Client: The target is the molybdopterin synthase catalytic subunit from Rheinheimera: MPSAPADYQLICRIQHDDFSLEQEYQALLRPDCGAVVLFSGLVREQFQAEPADSLQALELEHYPGMTERAITAIAEQAATRFNVRTITVIHRVGLLSTGAQIVLVGVASAHRADAFSACELIMDFLKNQVPIWKKAHFHSQAQWVDAKATDQAAAARWVQENTL
The starting minibinder is: GLSEEGRRLIEEAEAEFEELRAKLLREVEAKNPNYPKGPRMSLRMLSRLSPESRRQQQEFLNRLWAIARKISRNGEEPPEDLFRMILYLVP

Folding the sequences together gives this model.
Amino acid sequence: MPSAPADYQLICRIQHDDFSLEQEYQALLRPDCGAVVLFSGLVREQFQAEPADSLQALELEHYPGMTERAITAIAEQAATRFNVRTITVIHRVGLLSTGAQIVLVGVASAHRADAFSACELIMDFLKNQVPIWKKAHFHSQAQWVDAKATDQAAAARWVQENTL
Amino acid sequence: GLSEEGRRLIEEAEAEFEELRAKLLREVEAKNPNYPKGPRMSLRMLSRLSPESRRQQQEFLNRLWAIARKISRNGEEPPEDLFRMILYLVP
């Protein structure tokens, strides 16, 4: 028998519905953890000289099963490297208007350095290592711009910067 | 995942994956001949790769995700071999 149970818990959810930062904060609280870090990624409104070209919504697709497994693998790497007790990753999919919450990464640990580092590692890998595809919707065009169809996938760069 | 196109994409990817995997392992072993091998790439292995090798890993992972998306949008179920390749490359 292992001499101690695993200290690490992972909560991973891919969902269409919004989530409550307060509820997720409360769920991270543990008597043996003195630190909680939350990171929230949002759909950022970008002001431009022509407001009709502003980002209106971000449409997110994922691959059920694979997306969850990829996020789990990333969280496990963070938990292997840093002494953390709980990791929460919630990622939304579907159509998200500007200002909407996209992603939450929450980490609970005894000491703050582990929580900060784990959260940063997880976000760095989520940016490039999971199957979530993004399509931007702008005011100014009747035509949708597929991020794959253009070398100037401004929405993809925008969201990647915003989620950090 | 049972269409002839989907199967050919997976078979081609698998051959390239094994070649890439072998290359990455040789690079790590050159720095530590006794490096333990596992069922997936670790952060320790990633840290021992050159920037070029890390870019190659990321680019190939992106291609695997593109294949997965194509299979999914065709209403097909991705084969386990695709899952294994993807999960190996996600650290």
């Amino acid at each position: 028998m292992p001499s101690a149970p695993a200290d690490y818990q992972l909560i991973c959810r891919i969902q269409h519905d919004d989530f409550s930062l307060e509820q997720e904060y409360q769920a991270l609280l543990r008597p043996d953890c003195g630190a909680v870090v939350l990171f929230s990624g949002l759909v950022r409104e970008q002001f431009q000289a022509e407001p009709a070209d502003s980002l209106q919504a971000l449409e997110l697709e994922h691959y059920p099963g694979m997306t969850e497994r990829a996020i789990t693998a990333i969280a496990e790497q963070a938990a292997t490297r840093f002494n953390v007790r709980t990791i929460t990753v919630i990622h939304r999919v579907g159509l998200l208007s500007t200002g909407a919450q996209i992603v939450l990464v929450g980490v609970a640990s005894a000491h703050r350095a582990d929580a900060f580092s784990a959260c940063e590692l997880i976000m760095d890998f989520l940016k490039n290592q999971v199957p979530i595809w993004k399509k931007a919707h702008f005011h100014s065009q009747a035509q949708w711009v597929d991020a794959k169809a253009t070398d100037q996938a401004a929405a993809a760069r925008w969201v990647q910067e915003n989620t950090l | 995942g049972l269409s002839e196109e989907g199967r050919r994409l997976i078979e081609e990817a698998e051959a390239e994956f094994e070649e890439l995997r072998a290359k990455l392992l040789r690079e790590v072993e050159a720095k530590n001949p006794n490096y333990p091998k596992g069922p997936r790439m670790s952060l320790r292995m990633l840290s021992r790769l050159s920037p070029e090798s890390r870019r190659q890993q990321q680019e190939f992972l992106n291609r695997l995700w593109a294949i997965a998306r194509k299979i999914s949008r065709n209403g097909e179920e991705p084969p386990e071999d695709l899952f294994r390749m993807i999960l190996y490359l996600v650290p």

Consultant: All structures and outcomes here are computed predictions, not laboratory measurements.

Client: The binder's helix 3 residue Arg73 forms a salt bridge with the target's Glu61. True or false: R73Q would outperform the starting design.

Consultant: False, the two are predicted to tie. Gln73 only grazes Glu61, so the salt bridge seems dispensable here. The starting design remains the template, the best so far, on which the next mutation is made.

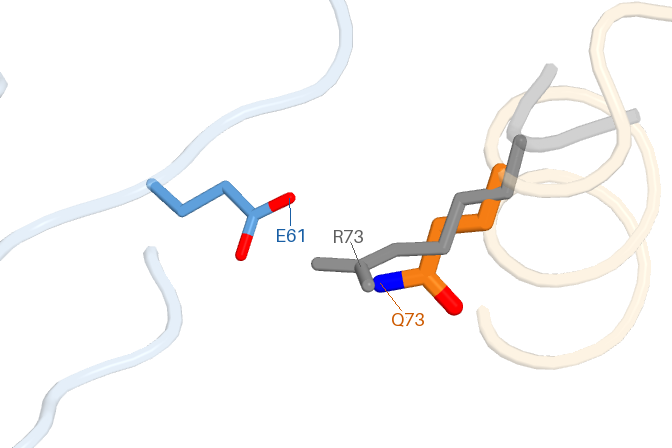
R73Q beside the target's Glu61, with the old side chain gray, the new one orange and target residues blue. The close-ups each come from a single predicted structure, whose polar contacts are dashed; the description keeps to bonds found in a majority of the models.

Client: Glu77, in a binder loop, brushes the target's Tyr63. Is the E77L design a stronger binder?

Consultant: No, it's predicted to be weaker, and is dropped. The modelled pose is too uncertain to describe new contacts or explain the loss.

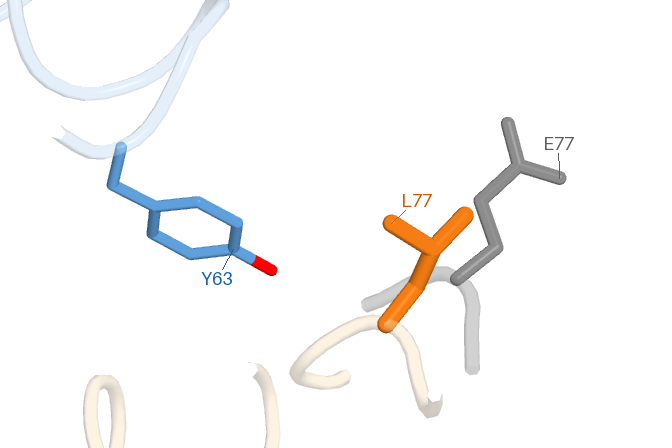
E77L with the target's Tyr63.

Client: Ser72, in binder helix 3, rests against the target's Tyr63. Would S72R outcompete the template?

Consultant: Yes, the prediction is that it would. Arg72 keeps Tyr63 and reaches further on the target, touching Pro64 and forming a salt bridge with Glu61. Its length probably helps it cover this loop. S72R joins the template.

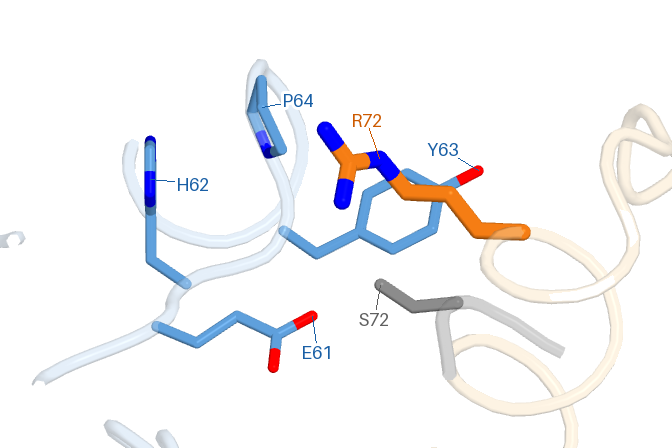
S72R with the target's Glu61, His62, Tyr63 and Pro64.

Client: The binder's loop residue Gly38 has no lasting contact with the target. Suppose G38Q were present. Would binding become poorer?

Consultant: No, it's modelled as about as good as before. Gln38 merely skims the target's Met1, apparently too little to matter. Gly38 stays.

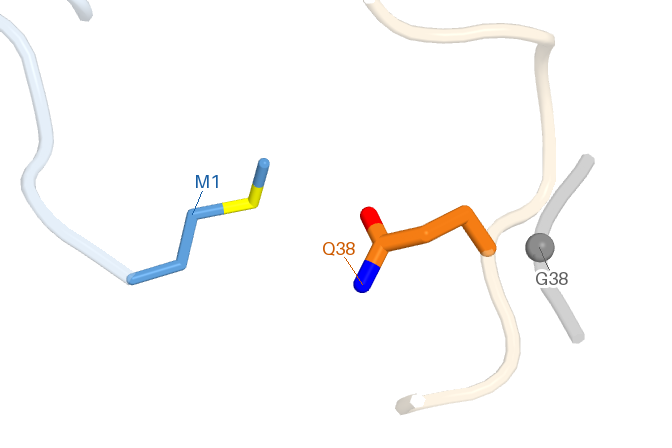
G38Q with the target's Met1.

Client: Ser42, in a binder loop, lightly touches the target's Gln77. Would S42D hurt how the binder sticks?

Consultant: No, it's predicted to help, actually. Asp42 makes only glancing contact with the target's Met1 and Gln77, while the binder's Trp65 picks up the target's Val130. These small changes don't clearly explain the gain, but S42D is carried forward.

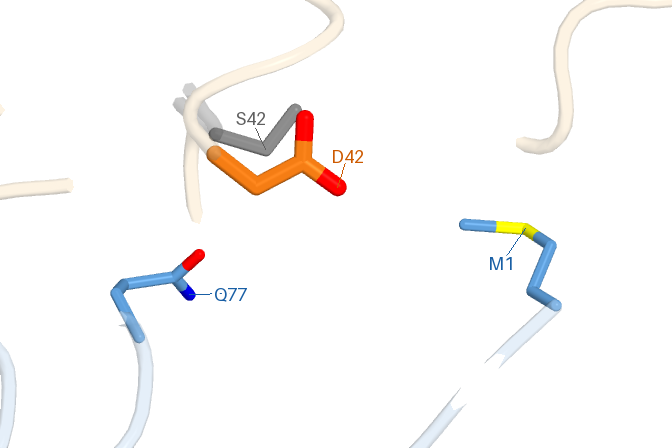
S42D with the target's Met1 and Gln77.

Client: The binder's Arg69, in helix 3, lies against the target's Trp133 and forms a salt bridge with its Glu61. Might R69W be expected to bind more poorly?

Consultant: Yes, much poorer binding is expected. Trp69 touches both residues but cannot form the salt bridge. A rigid, neutral ring may be a poor substitute for a long, flexible, charged chain here. The template keeps its arginine.

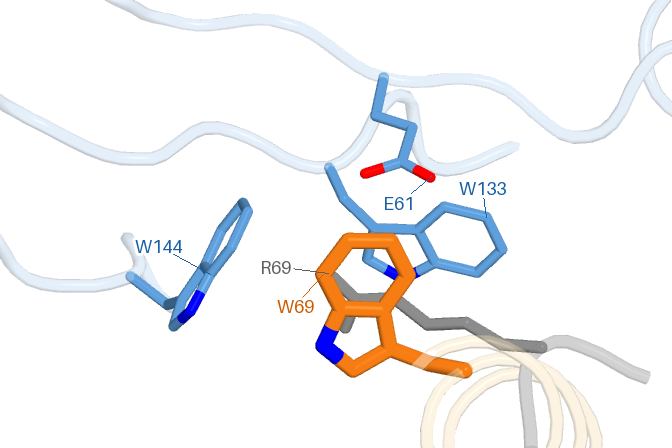
R69W with the target's Glu61, Trp133 and Trp144.

Client: Leu87, in binder helix 4, nestles against the target's helical Met66, Arg69 and Ala70. True or false: L87A would outperform the template.

Consultant: False, it's predicted to underperform by a wide margin. Ala87 makes no consistent contact. The binder's Trp65 also loses its hydrogen bond to the target's Gln129 backbone and its packing with Val130 and Trp133. That suggests leucine both fills this patch and steadies the neighbouring interface, so it stays.

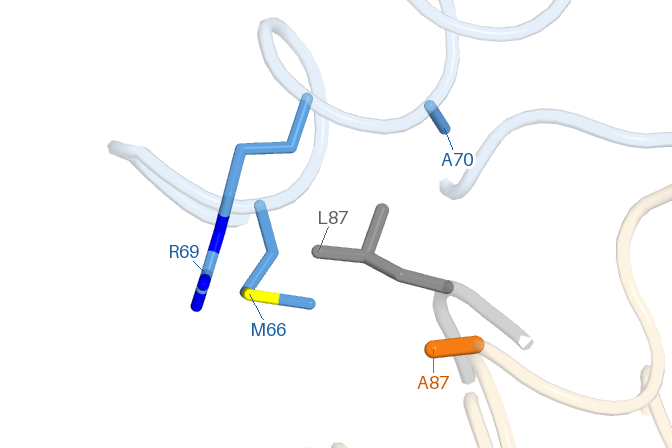
L87A with the target's Met66, Arg69 and Ala70.

Client: In the current template, the binder's Arg72 lies across the target's Tyr63 and Pro64. Is R72V a stronger binder?

Consultant: No, it's computed to be weaker. Val72 retains only Tyr63, and the binder's Ala68 loses its own contact with that ring. Like serine, valine seems too short to reach Pro64. Arg72 is retained.

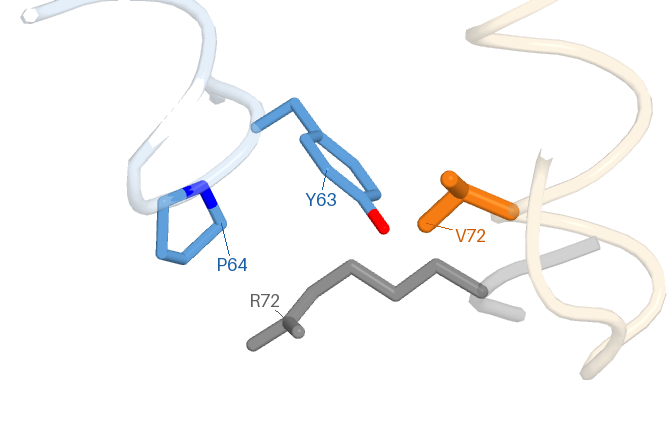
R72V with the target's Tyr63 and Pro64.

Client: Take the binder's Leu87 again, against the target's Met66, Arg69 and Ala70. Would L87Y outcompete the template?

Consultant: No, it would be expected to lose heavily. Tyr87 gives up all three and meets the target's Ala73 instead. With alanine apparently too small and tyrosine probably too bulky, this spot seems to suit a medium aliphatic side chain. The template is unchanged.

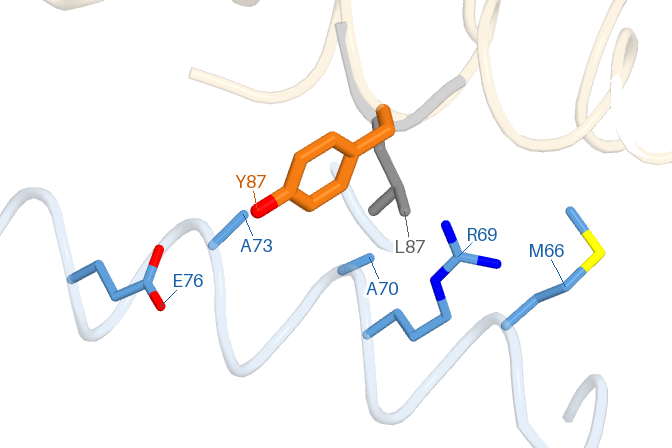
L87Y with the target's Met66, Arg69, Ala70, Ala73 and Glu76.

Client: Pro91, at the binder's C-terminus, sits against the target's Phe125 and Gln129. Suppose P91V were present. Would it become a poorer binder?

Consultant: No, a better one, by prediction. Val91 keeps both contacts, adds the target's Gln77, and hydrogen-bonds through its backbone to both glutamines, though the binder's Gln58 loses its bond to Gln129. Replacing proline frees a backbone NH and loosens the chain, which may let the terminus settle while staying hydrophobic beside Phe125. The template takes P91V.

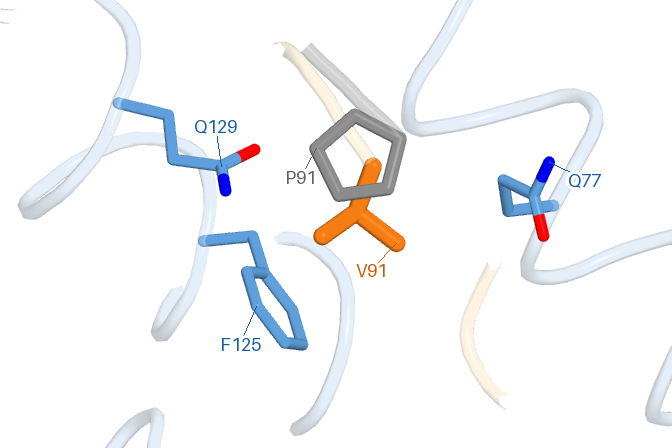
P91V with the target's Gln77, Phe125 and Gln129.

Client: Pro78, in the binder loop before helix 4, leans on the target's Tyr63. Would P78A hurt binding?

Consultant: No, it should help, according to the prediction. Ala78 still touches Tyr63 and adds a hydrogen bond to it from its own backbone. Alanine has the amide hydrogen that proline lacks, a plausible source of the gain. P78A is kept.

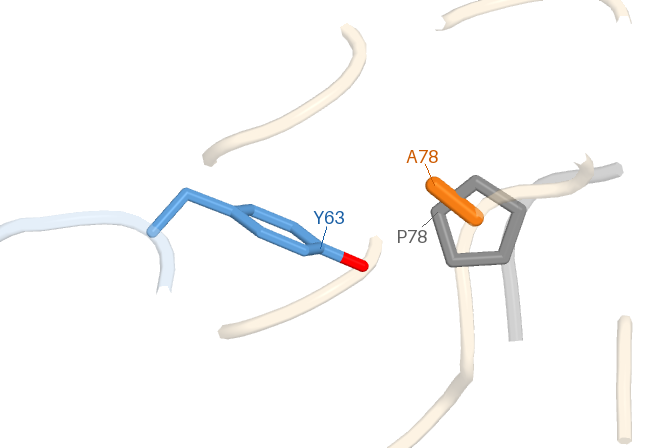
P78A with the target's Tyr63.

Client: Asn62, in binder helix 3, just grazes the target's Asn128. Might N62V be expected to bind more poorly?

Consultant: No, predicted binding is similar. Val62 has no persistent contact. Elsewhere, the binder's Leu46 trades the target's Phe125 for Val159, and the binder's Gln58 hydrogen-bonds to Asn128, with no net benefit. Position 62 looks peripheral, and the asparagine stays.

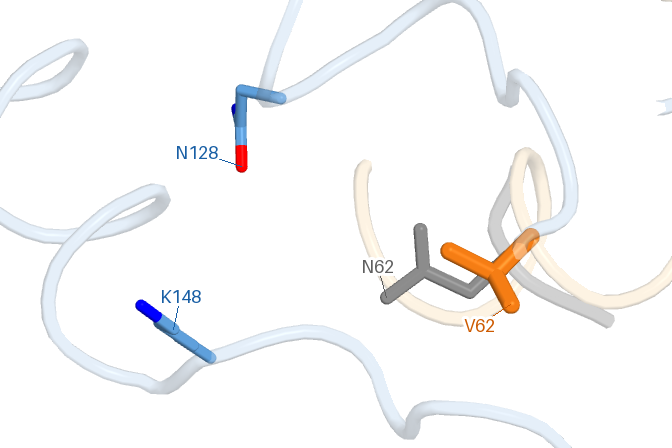
N62V with the target's Asn128 and Lys148.

Client: The binder's loop residue Lys37 makes no regular contact with the target. True or false: K37R would outperform the template.

Consultant: False, they tie in the prediction. Arg37 also stays clear of the target, and exchanging one positive side chain for another away from the interface probably changes little. Lys37 remains.

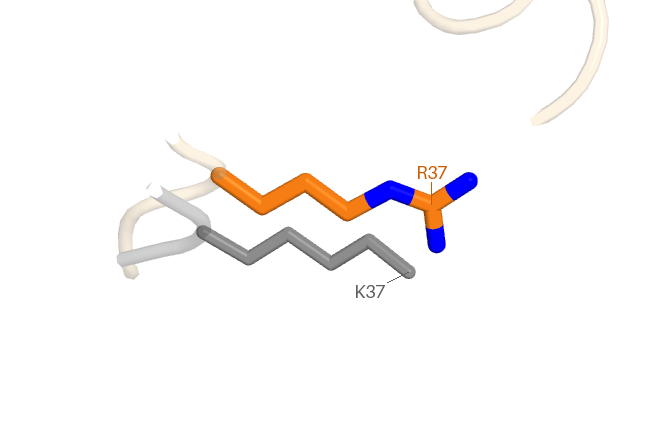
K37R, with no target residue close enough to be drawn.

Client: The binder's Asp42 now only brushes the target's Gln77. Is D42S, which restores the original serine, a stronger binder?

Consultant: No, it's expected to bind about as well. Ser42 touches Gln77 just as faintly. The earlier gain from aspartate may therefore have depended on that template, or may not be robust. Asp42 stays, without looking essential.

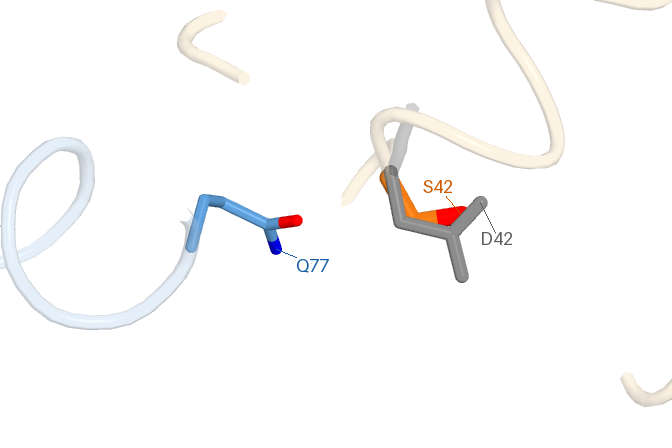
D42S with the target's Gln77.

Client: In this template, the binder's Arg69 rests against the target's Trp133. Would R69V outcompete the template?

Consultant: No, it's predicted to lose. Val69 still touches Trp133, but the binder's Trp65 loses the target's Val130, and the binder's Leu46 shifts from Phe125 to Val159. Both valine and tryptophan keep Trp133 yet fare worse, so touching that ring seems insufficient. Arginine's shape or its charge near the target's Glu61 may matter, and it is retained.

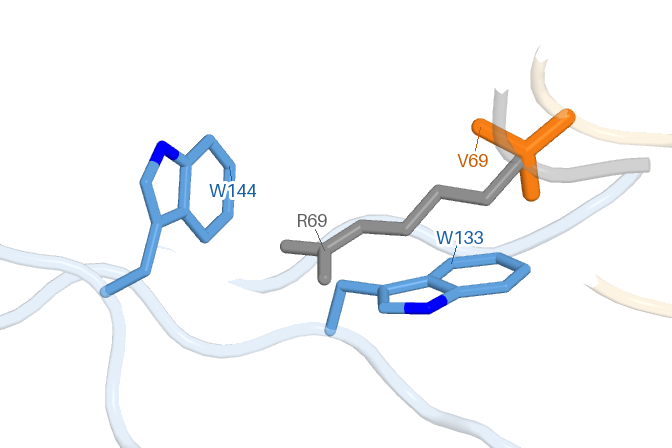
R69V with the target's Trp133 and Trp144.

Client: Which design is best overall?

Consultant: The one carrying S42D+S72R+P78A+P91V, which has a confidently modelled interface and is predicted to bind far better than the start. Its sequence is: GLSEEGRRLIEEAEAEFEELRAKLLREVEAKNPNYPKGPRMDLRMLSRLSPESRRQQQEFLNRLWAIARKIRRNGEEAPEDLFRMILYLVV

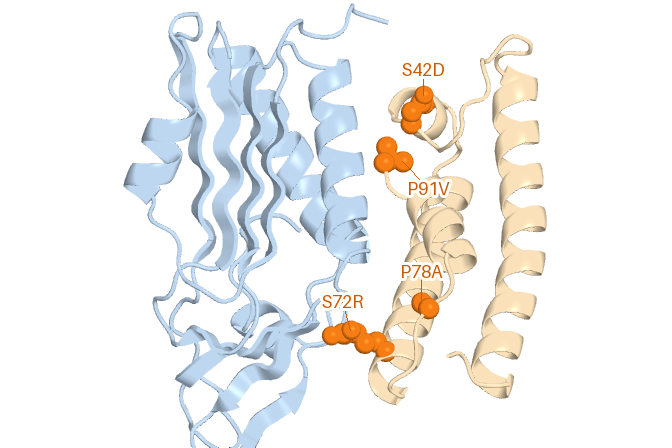
The whole final complex, with the target pale blue, the binder pale orange and side chains that differ from the start as orange spheres.

Client: What does this target want from a binder?

Consultant: The predictions favor a hydrophobic centre with long charged side chains around it. The binder's Trp65 spans the target's Met66, Ala70, Val130, Pro131 and Trp133, while the binder's Phe83 and Ile86 also cover Met66. Those three were not mutated, so their importance is inferred from contacts. Beside them, binder position 87 favors leucine.

At the target's loop around Tyr63, the predictions favor arginine's reach at binder position 72 and alanine's free backbone NH at 78. They also favor arginine at binder position 69, against the target's Trp133, and valine over proline at 91, by the target's Phe125 and Gln129.

They argue against alanine or tyrosine at binder position 87, tryptophan or valine at 69, short side chains at 72 and, for unclear reasons, leucine at 77. Binder positions 37, 38, 62 and 73 tolerate the mutations tried, and any preference for aspartate at 42 is uncertain.